Nanobody replacements against UPF0122 protein DEW35_01085

One lysine stands out in the largely helical binding site of UPF0122 protein DEW35_01085, from an Oscillospiraceae bacterium: it takes part in backbone hydrogen bonds with three residues of the starting nanobody. All structures and binding effects described here are computed predictions, and none has been measured.

Target sequence: MAEKNLLLGSLNDVYGEFLSDKQRRIVSAYYDEDLSLAEIAENENITRQAVLDLIKRASAKLNGLEKKYGYLDKFLSLKALSEKVKSGDKTALRKMLDIIDDI

Starting nanobody sequence: EVQLQASGGGLVQAGGSLRLSCAASGSTSSILAMAWYRQSPGKERELVAKSIYEIIEYADSVKGRFTISNDAAKNTVDLQMNSLKPEDTAVYYCNAGDNIWAGEEGDDDSVWGQGTQVTVSS

Here is the predicted structure of the unmutated complex.
């Protein structure tokens, strides 16, 4: 069931303003601070299941925003391509320019 | 267009170590993500470790025991597996793709390597 996806911490950095304050805080606690569901539940004074449900709903919203807008994928692609350009890959340069034009 | 060659599987006693390696060849300029997945009999394929540019992700069950490392210049991704347990027994698959969703459910665009068997005896 639960895979701890470090991308969700990055998605929260990009899109967290579209989550409730509680969702954003709980996602950060789970993915960035590496707190357990039990620790978060205690801190938030709710059940472990309620924490899990909030994480699932926030994760679905963050993933949906990224599927629609693709900004994290574009940022990571640009970073990876720039390293390849530094090593002489001219195909990578064209791909970077295409991504930039699509923003 | 991208081809993946995986190696390093085998039989090992619990507590032992193995190192898996996966090399990509062909049109590798667009590779953003490389990952290891595994599948045990009767279970769905699950993520073990994924490298997306410099972001690294581990399944909770392997965190602290397994280490993924990639070499973008060589387009390789290795999985160092330490403190192996019988429940790590599975066929391990490498995956590579050009976006952050590579290897996830519904993904049609990434490439899978051949599976390599890892068997951990008690």
């Amino acid at each position: 069931m639960a895979e701890k996806n470090l991308l969700l911490g990055s998605l929260n950095d990009v899109y967290g303003e579209f989550l409730s304050d509680k969702q954003r805080r709980i996602v950060s606690a789970y993915y960035d601070e590496d707190l357990s569901l039990a620790e978060i539940a205690e801190n938030e004074n709710i059940t472990r299941q309620a924490v899990l449900d909030l994480i699932k709903r926030a994760s679905a919203k963050l993933n949906g925003l990224e599927k629609k807008y693709g900004y994290l994928d574009k940022f990571l692609s640009l970073k990876a391509l720039s390293e390849k350009v530094k090593s002489g890959d001219k195909t990578a340069l064209r791909k970077m320019l295409d991504i930039i034009d699509d923003i | 267009e991208v081809q993946l060659q995986a190696s390093g599987g085998g039989l090992v006693q619990a507590g032992g170590s193995l190192r898996l390696s996966c090399a990509a060849s062909g049109s590798t300029s667009s590779i953003l993500a490389m990952a290891w997945y595994r599948q045990s009999p009767g279970k769905e394929r699950e993520l073990v470790a994924k490298s997306i540019y410099e972001i690294i992700e581990y399944a909770d069950s392997v965190k602290g025991r397994f280490t993924i490392s990639n070499d973008a210049a060589k387009n390789t991704v290795d999985l160092q597996m330490n403190s192996l347990k019988p429940e790590d027994t599975a066929v391990y698959y490498c995956n590579a793709g050009d976006n952050i969703w590579a290897g996830e459910e519904g993904d049609d665009d990434s490439v899978w390597g051949q599976g390599t068997q890892v068997t951990v005896s008690s």

Numbering runs sequentially along each chain and follows no antibody scheme. The lysine is target K84, and its partners are binder T28, S29 and I31 in CDR1, the first of three binding loops. CDR2 lies against target L6, L7 and L76, while CDR3 reaches target E66 and D73. Each variant carries replacements made in the running best, which at first is the starting nanobody.

1. Q: Does I56L leave predicted binding unchanged? A: No, it goes down. Binder I56, in CDR2, only grazes target L6, and with leucine the model finds no reliable placement for the nanobody. So faint a contact does not explain the decline, although the different branching of leucine may affect the shape of the loop. I56 stays.

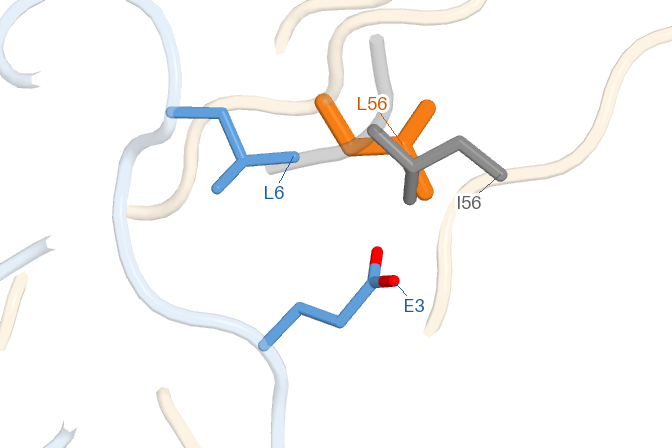
I56L beside target E3 and L6, with the old side chain in gray, the new one in orange and target residues in blue. The close-ups each come from a single predicted structure, whose polar contacts are dashed; some don't hold up in repeat predictions, and the text doesn't count them.

2. Q: Rank E57T against the running best: which is predicted to bind more strongly? A: The running best, by a wide margin. Binder E57, in CDR2, rests against target K4 and N5, whereas the threonine variant has no dependable binding position. Threonine branches close to the backbone and may fit poorly beside this end of the target chain, but the contacts do not establish a cause. The replacement is dropped.

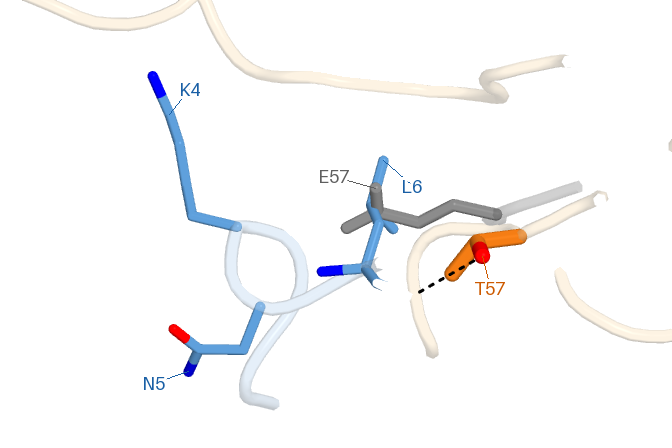
E57T with target K4, N5 and L6.

3. Q: How does I52A compare with the running best in predicted affinity? A: It falls far short. Binder I52, in CDR2, makes a hydrophobic contact with target L7, and with alanine the complex cannot be modelled with confidence. A lone methyl group is probably too small to cover the leucine and shield it from water. I52 is retained.

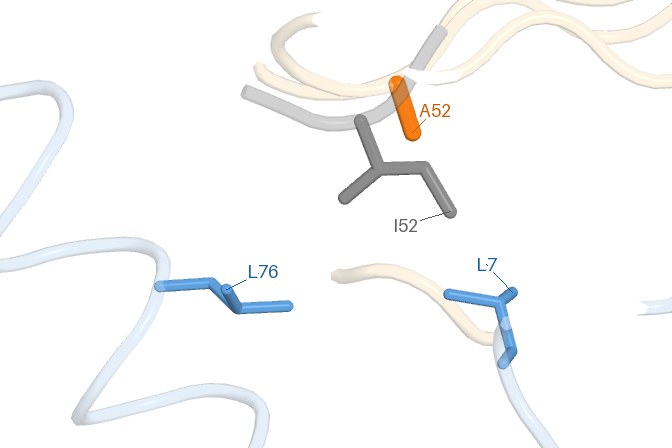
I52A with target L7 and L76.

4. Q: What is the predicted binding consequence of S30G? A: Improvement. Binder S30, in CDR1, hydrogen-bonds to target K95. Glycine gives up that bond and only brushes target L81, K84 and K95. The gain may come from the backbone, since glycine allows conformations that are difficult for serine and could let the loop settle more comfortably. S30G enters the running best.

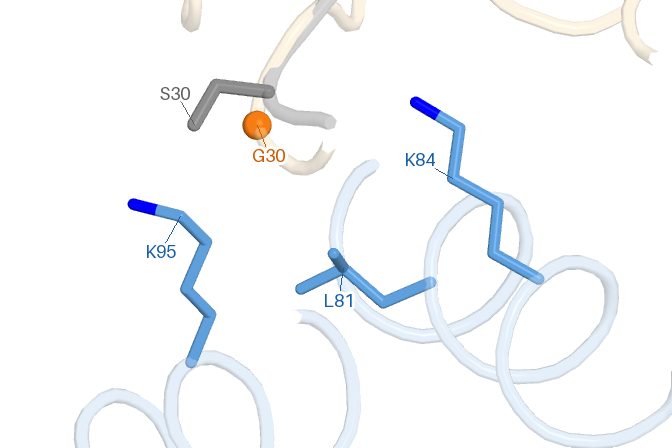
S30G with target L81, K84 and K95.

5. Q: Up, down or flat: how does D98G affect predicted binding? A: Down, steeply. Binder D98, in CDR3, has only marginal contact with target D73 and S77, yet the glycine variant cannot be placed reliably. Those contacts hardly account for the loss. Aspartate may help hold CDR3 in shape, where glycine would loosen it. D98 stays.

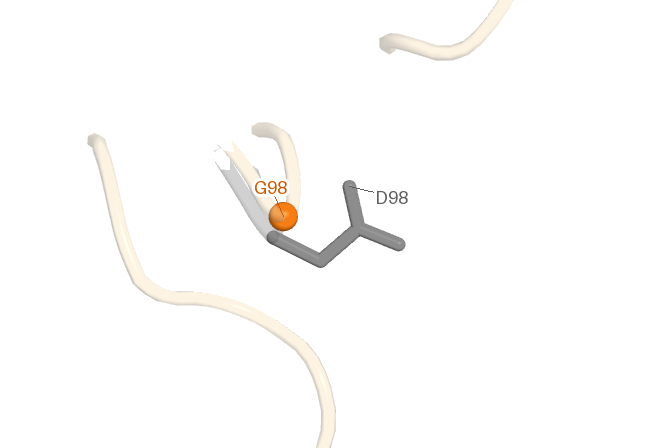
D98G, with no target residue near enough to be drawn.

6. Q: Does I55L/E105P leave predicted binding unchanged? A: No, it goes up. In CDR2, binder I55 lies against target L6, L7 and L76, and leucine keeps the last two of these contacts. Binder position 105, in CDR3, makes no lasting contact as either glutamate or proline. Leucine may suit the hydrophobic patch better, or proline may stiffen CDR3, but their effects cannot be separated. Both are carried forward.

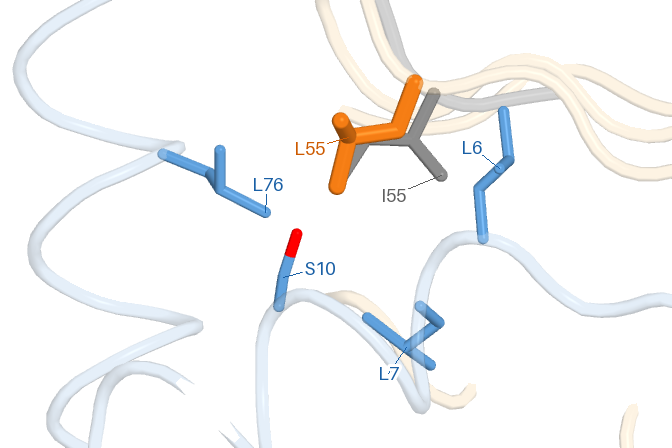
I55L with target L6, L7, S10 and L76.

7. Q: Rank E57G against the running best: which is expected to bind more strongly? A: The variant appears stronger. Binder E57 now touches and hydrogen-bonds to target N5, but also sits near the like charge of target E3. Glycine merely skims target L6. Elsewhere, binder K50 and I52 gain contact with target L6, and binder S29 with target A92, while binder L55 loses target L7 and binder W101 loses target N63. Relief of repulsion may help, but threonine also removed the charge and fared badly in the starting design, so glycine's small size or flexibility probably matters. E57G joins the running best.

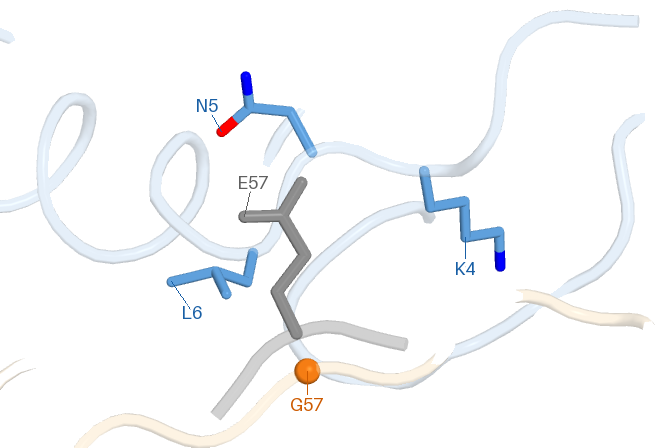
E57G with target K4, N5 and L6.

8. Q: How does I52V/D108T compare with the running best in computed affinity? A: It matches it closely. Binder I52 touches target L6 and L7, while the shorter valine reaches only L6. Binder position 108, in CDR3, has no persistent contact before or after, which may be why losing its charge has no evident effect. Neither replacement is kept.

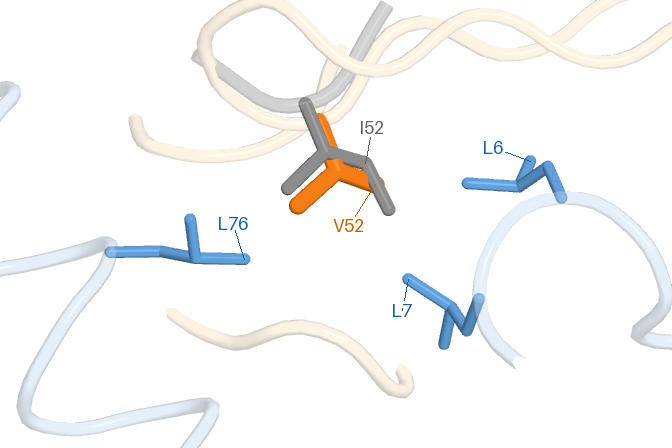
I52V with target L6, L7 and L76.

9. Q: What is the predicted binding consequence of I52V alone? A: None. Valine again keeps target L6 and loses target L7, so D108T does not seem to have been hiding a penalty. Unlike alanine, valine is branched and apparently retains enough hydrophobic surface for this patch. The running best keeps I52.

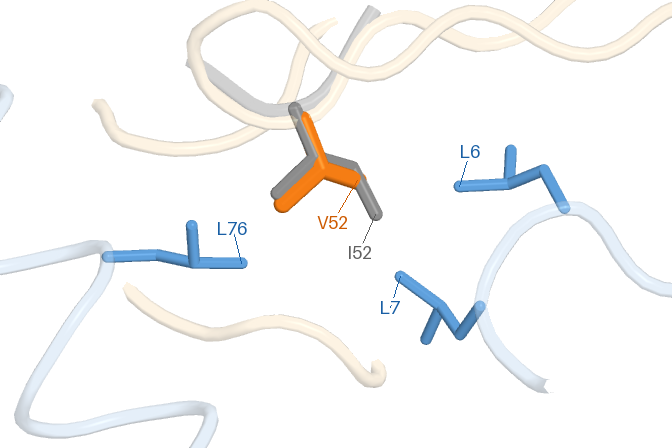
The single replacement I52V with target L6, L7 and L76.

10. Q: Up, down or flat: how does L32Q affect modelled binding? A: Far down. Binder L32, in CDR1, nestles against target L76 and S77, and glutamine leaves no convincing bound arrangement. The two side chains are similar in size, so polarity is the likely problem: an amide pressed against a leucine sheds water without finding enough hydrogen bonds in return. L32 stays.

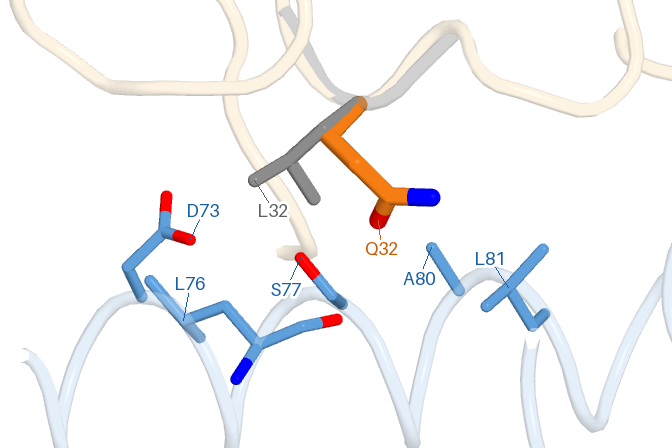
L32Q, laid onto the earlier design's pose, with target D73, L76, S77, A80 and L81.

11. Q: Does D98K leave predicted binding unchanged? A: No, it goes down. Binder D98 lightly touches target D73 and S77, whereas the longer lysine brings its positive charge near target K95. Repulsion may contribute. Since uncharged glycine fared badly too, losing a structural role of the aspartate could underlie both results. D98 is retained.

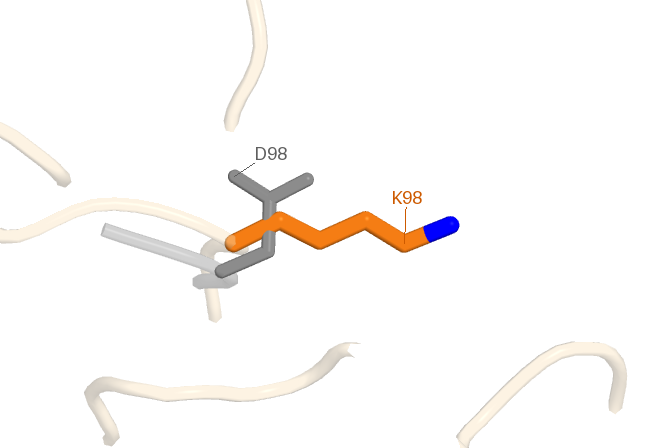
D98K, with no target residue close enough to be shown.

12. Q: Rank Y53K against the running best: which is predicted to bind more strongly? A: The running best, by far. Binder Y53, in CDR2, lies across target L76, K79 and A80, and the lysine variant has no trustworthy placement. Lysine lacks the broad ring that covers this stretch of helix and would probably put a positive charge beside target K79. Y53 stays.

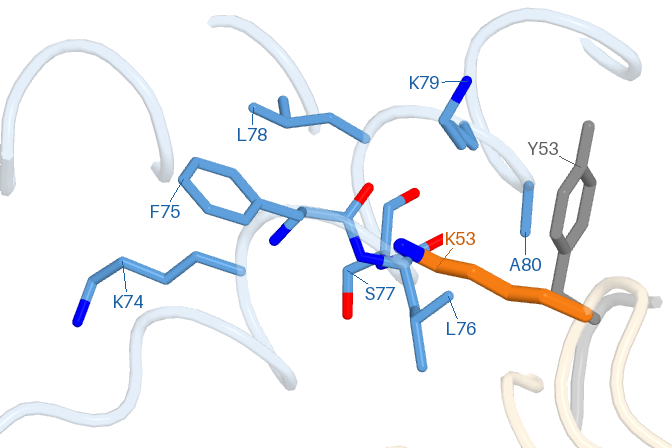
Y53K, laid onto the earlier design's pose, with target residues including L76, K79 and A80.

13. Q: How does K50N/L55M compare with the running best in expected affinity? A: It falls far below it. In CDR2, binder K50 leans on target L6, and binder L55 on target L6 and L76. With both replaced, the model cannot settle on a complex. Asparagine lacks lysine's long hydrocarbon stem, and methionine is more flexible than leucine, so either could weaken the packing. Neither can be singled out, and both are dropped.

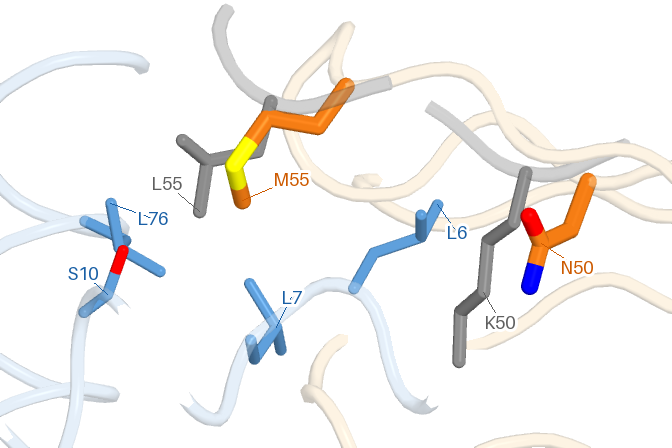
K50N/L55M with target L6, L7, S10 and L76.

14. Q: What is the predicted binding consequence of I52K? A: Decline. The loss is large. Binder I52 covers target L6 and L7, and with lysine the nanobody's position becomes uncertain. Burying a charge among leucines is probably costly. Together with the alanine and valine results, this suggests a need for moderate, nonpolar bulk. I52 stays.

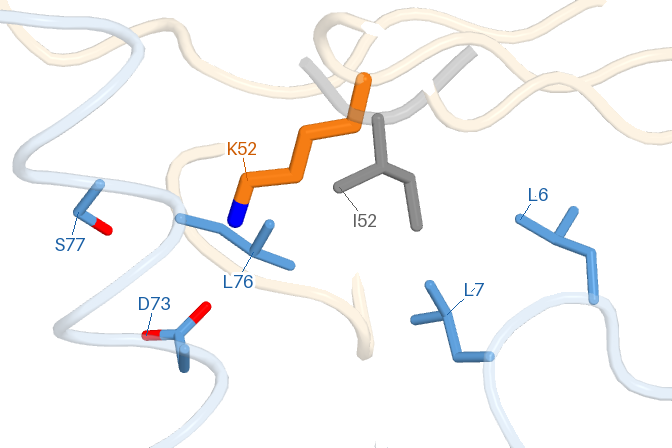
I52K with target L6, L7, D73, L76 and S77.

15. Q: Up, down or flat: how does W101E affect predicted binding? A: Sharply down. Binder W101, in CDR3, rests on target E66, and the glutamate variant yields no credible placement. The replacement removes a large aromatic surface and would set one negative charge beside another, either of which could explain the loss. W101 is retained.

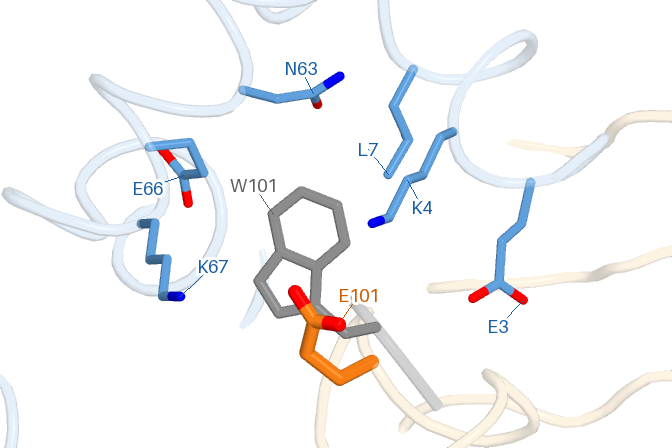
W101E with target residues including L7, N63, E66 and K67.

16. Q: Does L55F leave predicted binding unchanged? A: Yes, essentially. Phenylalanine keeps the contacts of binder L55 with target L6 and L76 and adds target L7, but binder Y53 loses its contact with target L76. The patch seems to accept a larger hydrophobic side chain, with the gain and loss perhaps cancelling. The running best keeps L55.

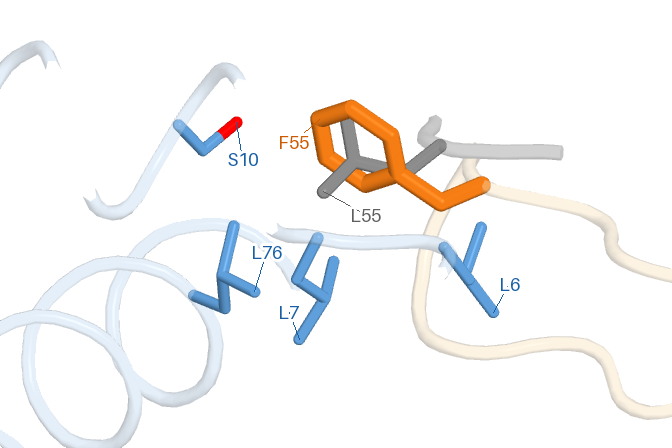
L55F with target L6, L7, S10 and L76.

17. Q: Rank S29K/L55S against the running best: which is computed to bind more strongly? A: The running best, and the gap is large. Binder S29 makes a backbone hydrogen bond with target K84, hydrogen-bonds to target D89 and fits against target T91, A92 and K95. Binder L55 covers target L6 and L76. The variant has no well-defined bound position. Lysine may crowd the first site, and serine may leave the leucines of the second uncovered, but the share of each is unknown. Neither is kept.

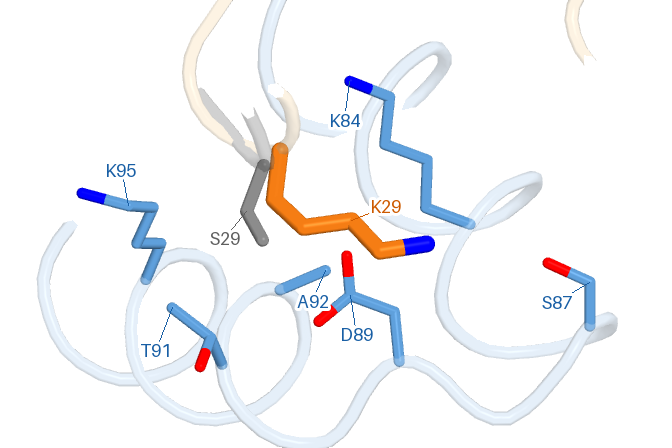
S29K, laid onto the earlier design's pose, with target K84, S87, D89, T91, A92 and K95.

18. Q: How does T28S/S29F compare with the running best in predicted affinity? A: It falls a long way short. Both CDR1 positions keep their backbone hydrogen bonds with target K84. Binder F29 still touches target T91 and K95, but the hydrogen bond to target D89 and the contact with target A92 are gone. This points to a role for the small hydroxyl side chain of S29, although T28S may also contribute. Both replacements are dropped.

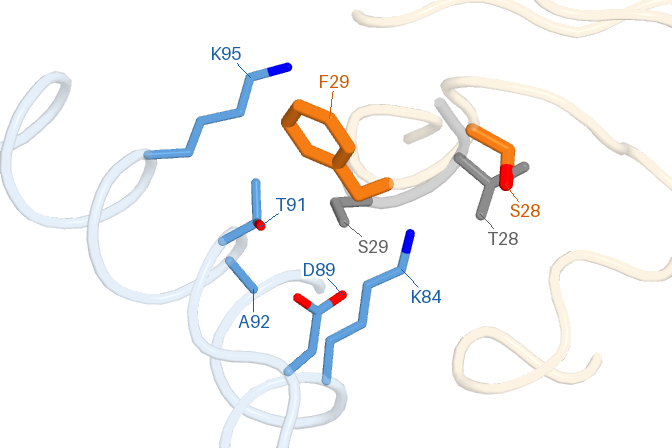
T28S/S29F with target K84, D89, T91, A92 and K95.

The best design overall is S30G/I55L/E57G/E105P, reached in variant 7. It is predicted to bind far better than the starting nanobody, and its interface is modelled with moderate confidence.

Final sequence: EVQLQASGGGLVQAGGSLRLSCAASGSTSGILAMAWYRQSPGKERELVAKSIYELIGYADSVKGRFTISNDAAKNTVDLQMNSLKPEDTAVYYCNAGDNIWAGEPGDDDSVWGQGTQVTVSS

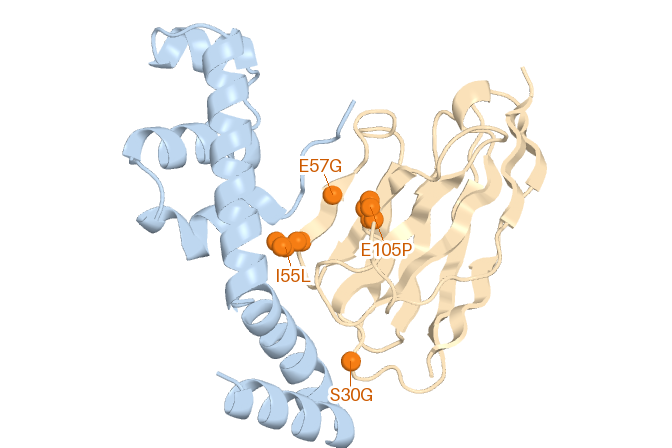
The whole final complex, with the target in pale blue, the binder in pale orange and the side chains that differ from the start as orange spheres.

The predictions favor a binder that covers target L6, L7 and L76 with nonpolar side chains. On the binder, that means leucine at 32, isoleucine or valine at 52, tyrosine at 53 and leucine or phenylalanine at 55, with K50 also lying against target L6. In CDR3, they favor keeping W101 against target E66. Binder I100, which no variant tests, touches target L7, E66 and D73 and makes a backbone hydrogen bond with D73. In CDR1, binder T28 and S29 make backbone hydrogen bonds with target K84, and a small polar side chain at 29 appears to suit target D89.

Around these contacts, the predictions favor glycine at binder positions 30 and 57, even at the cost of a hydrogen bond, and keeping I56 and D98 despite their scant contact with the target. They argue against threonine at 57, shrinking 52 to alanine, putting polar or charged side chains at 32 or 52, and introducing a charge near a like charge on the target, as Y53K, D98K and W101E are expected to do.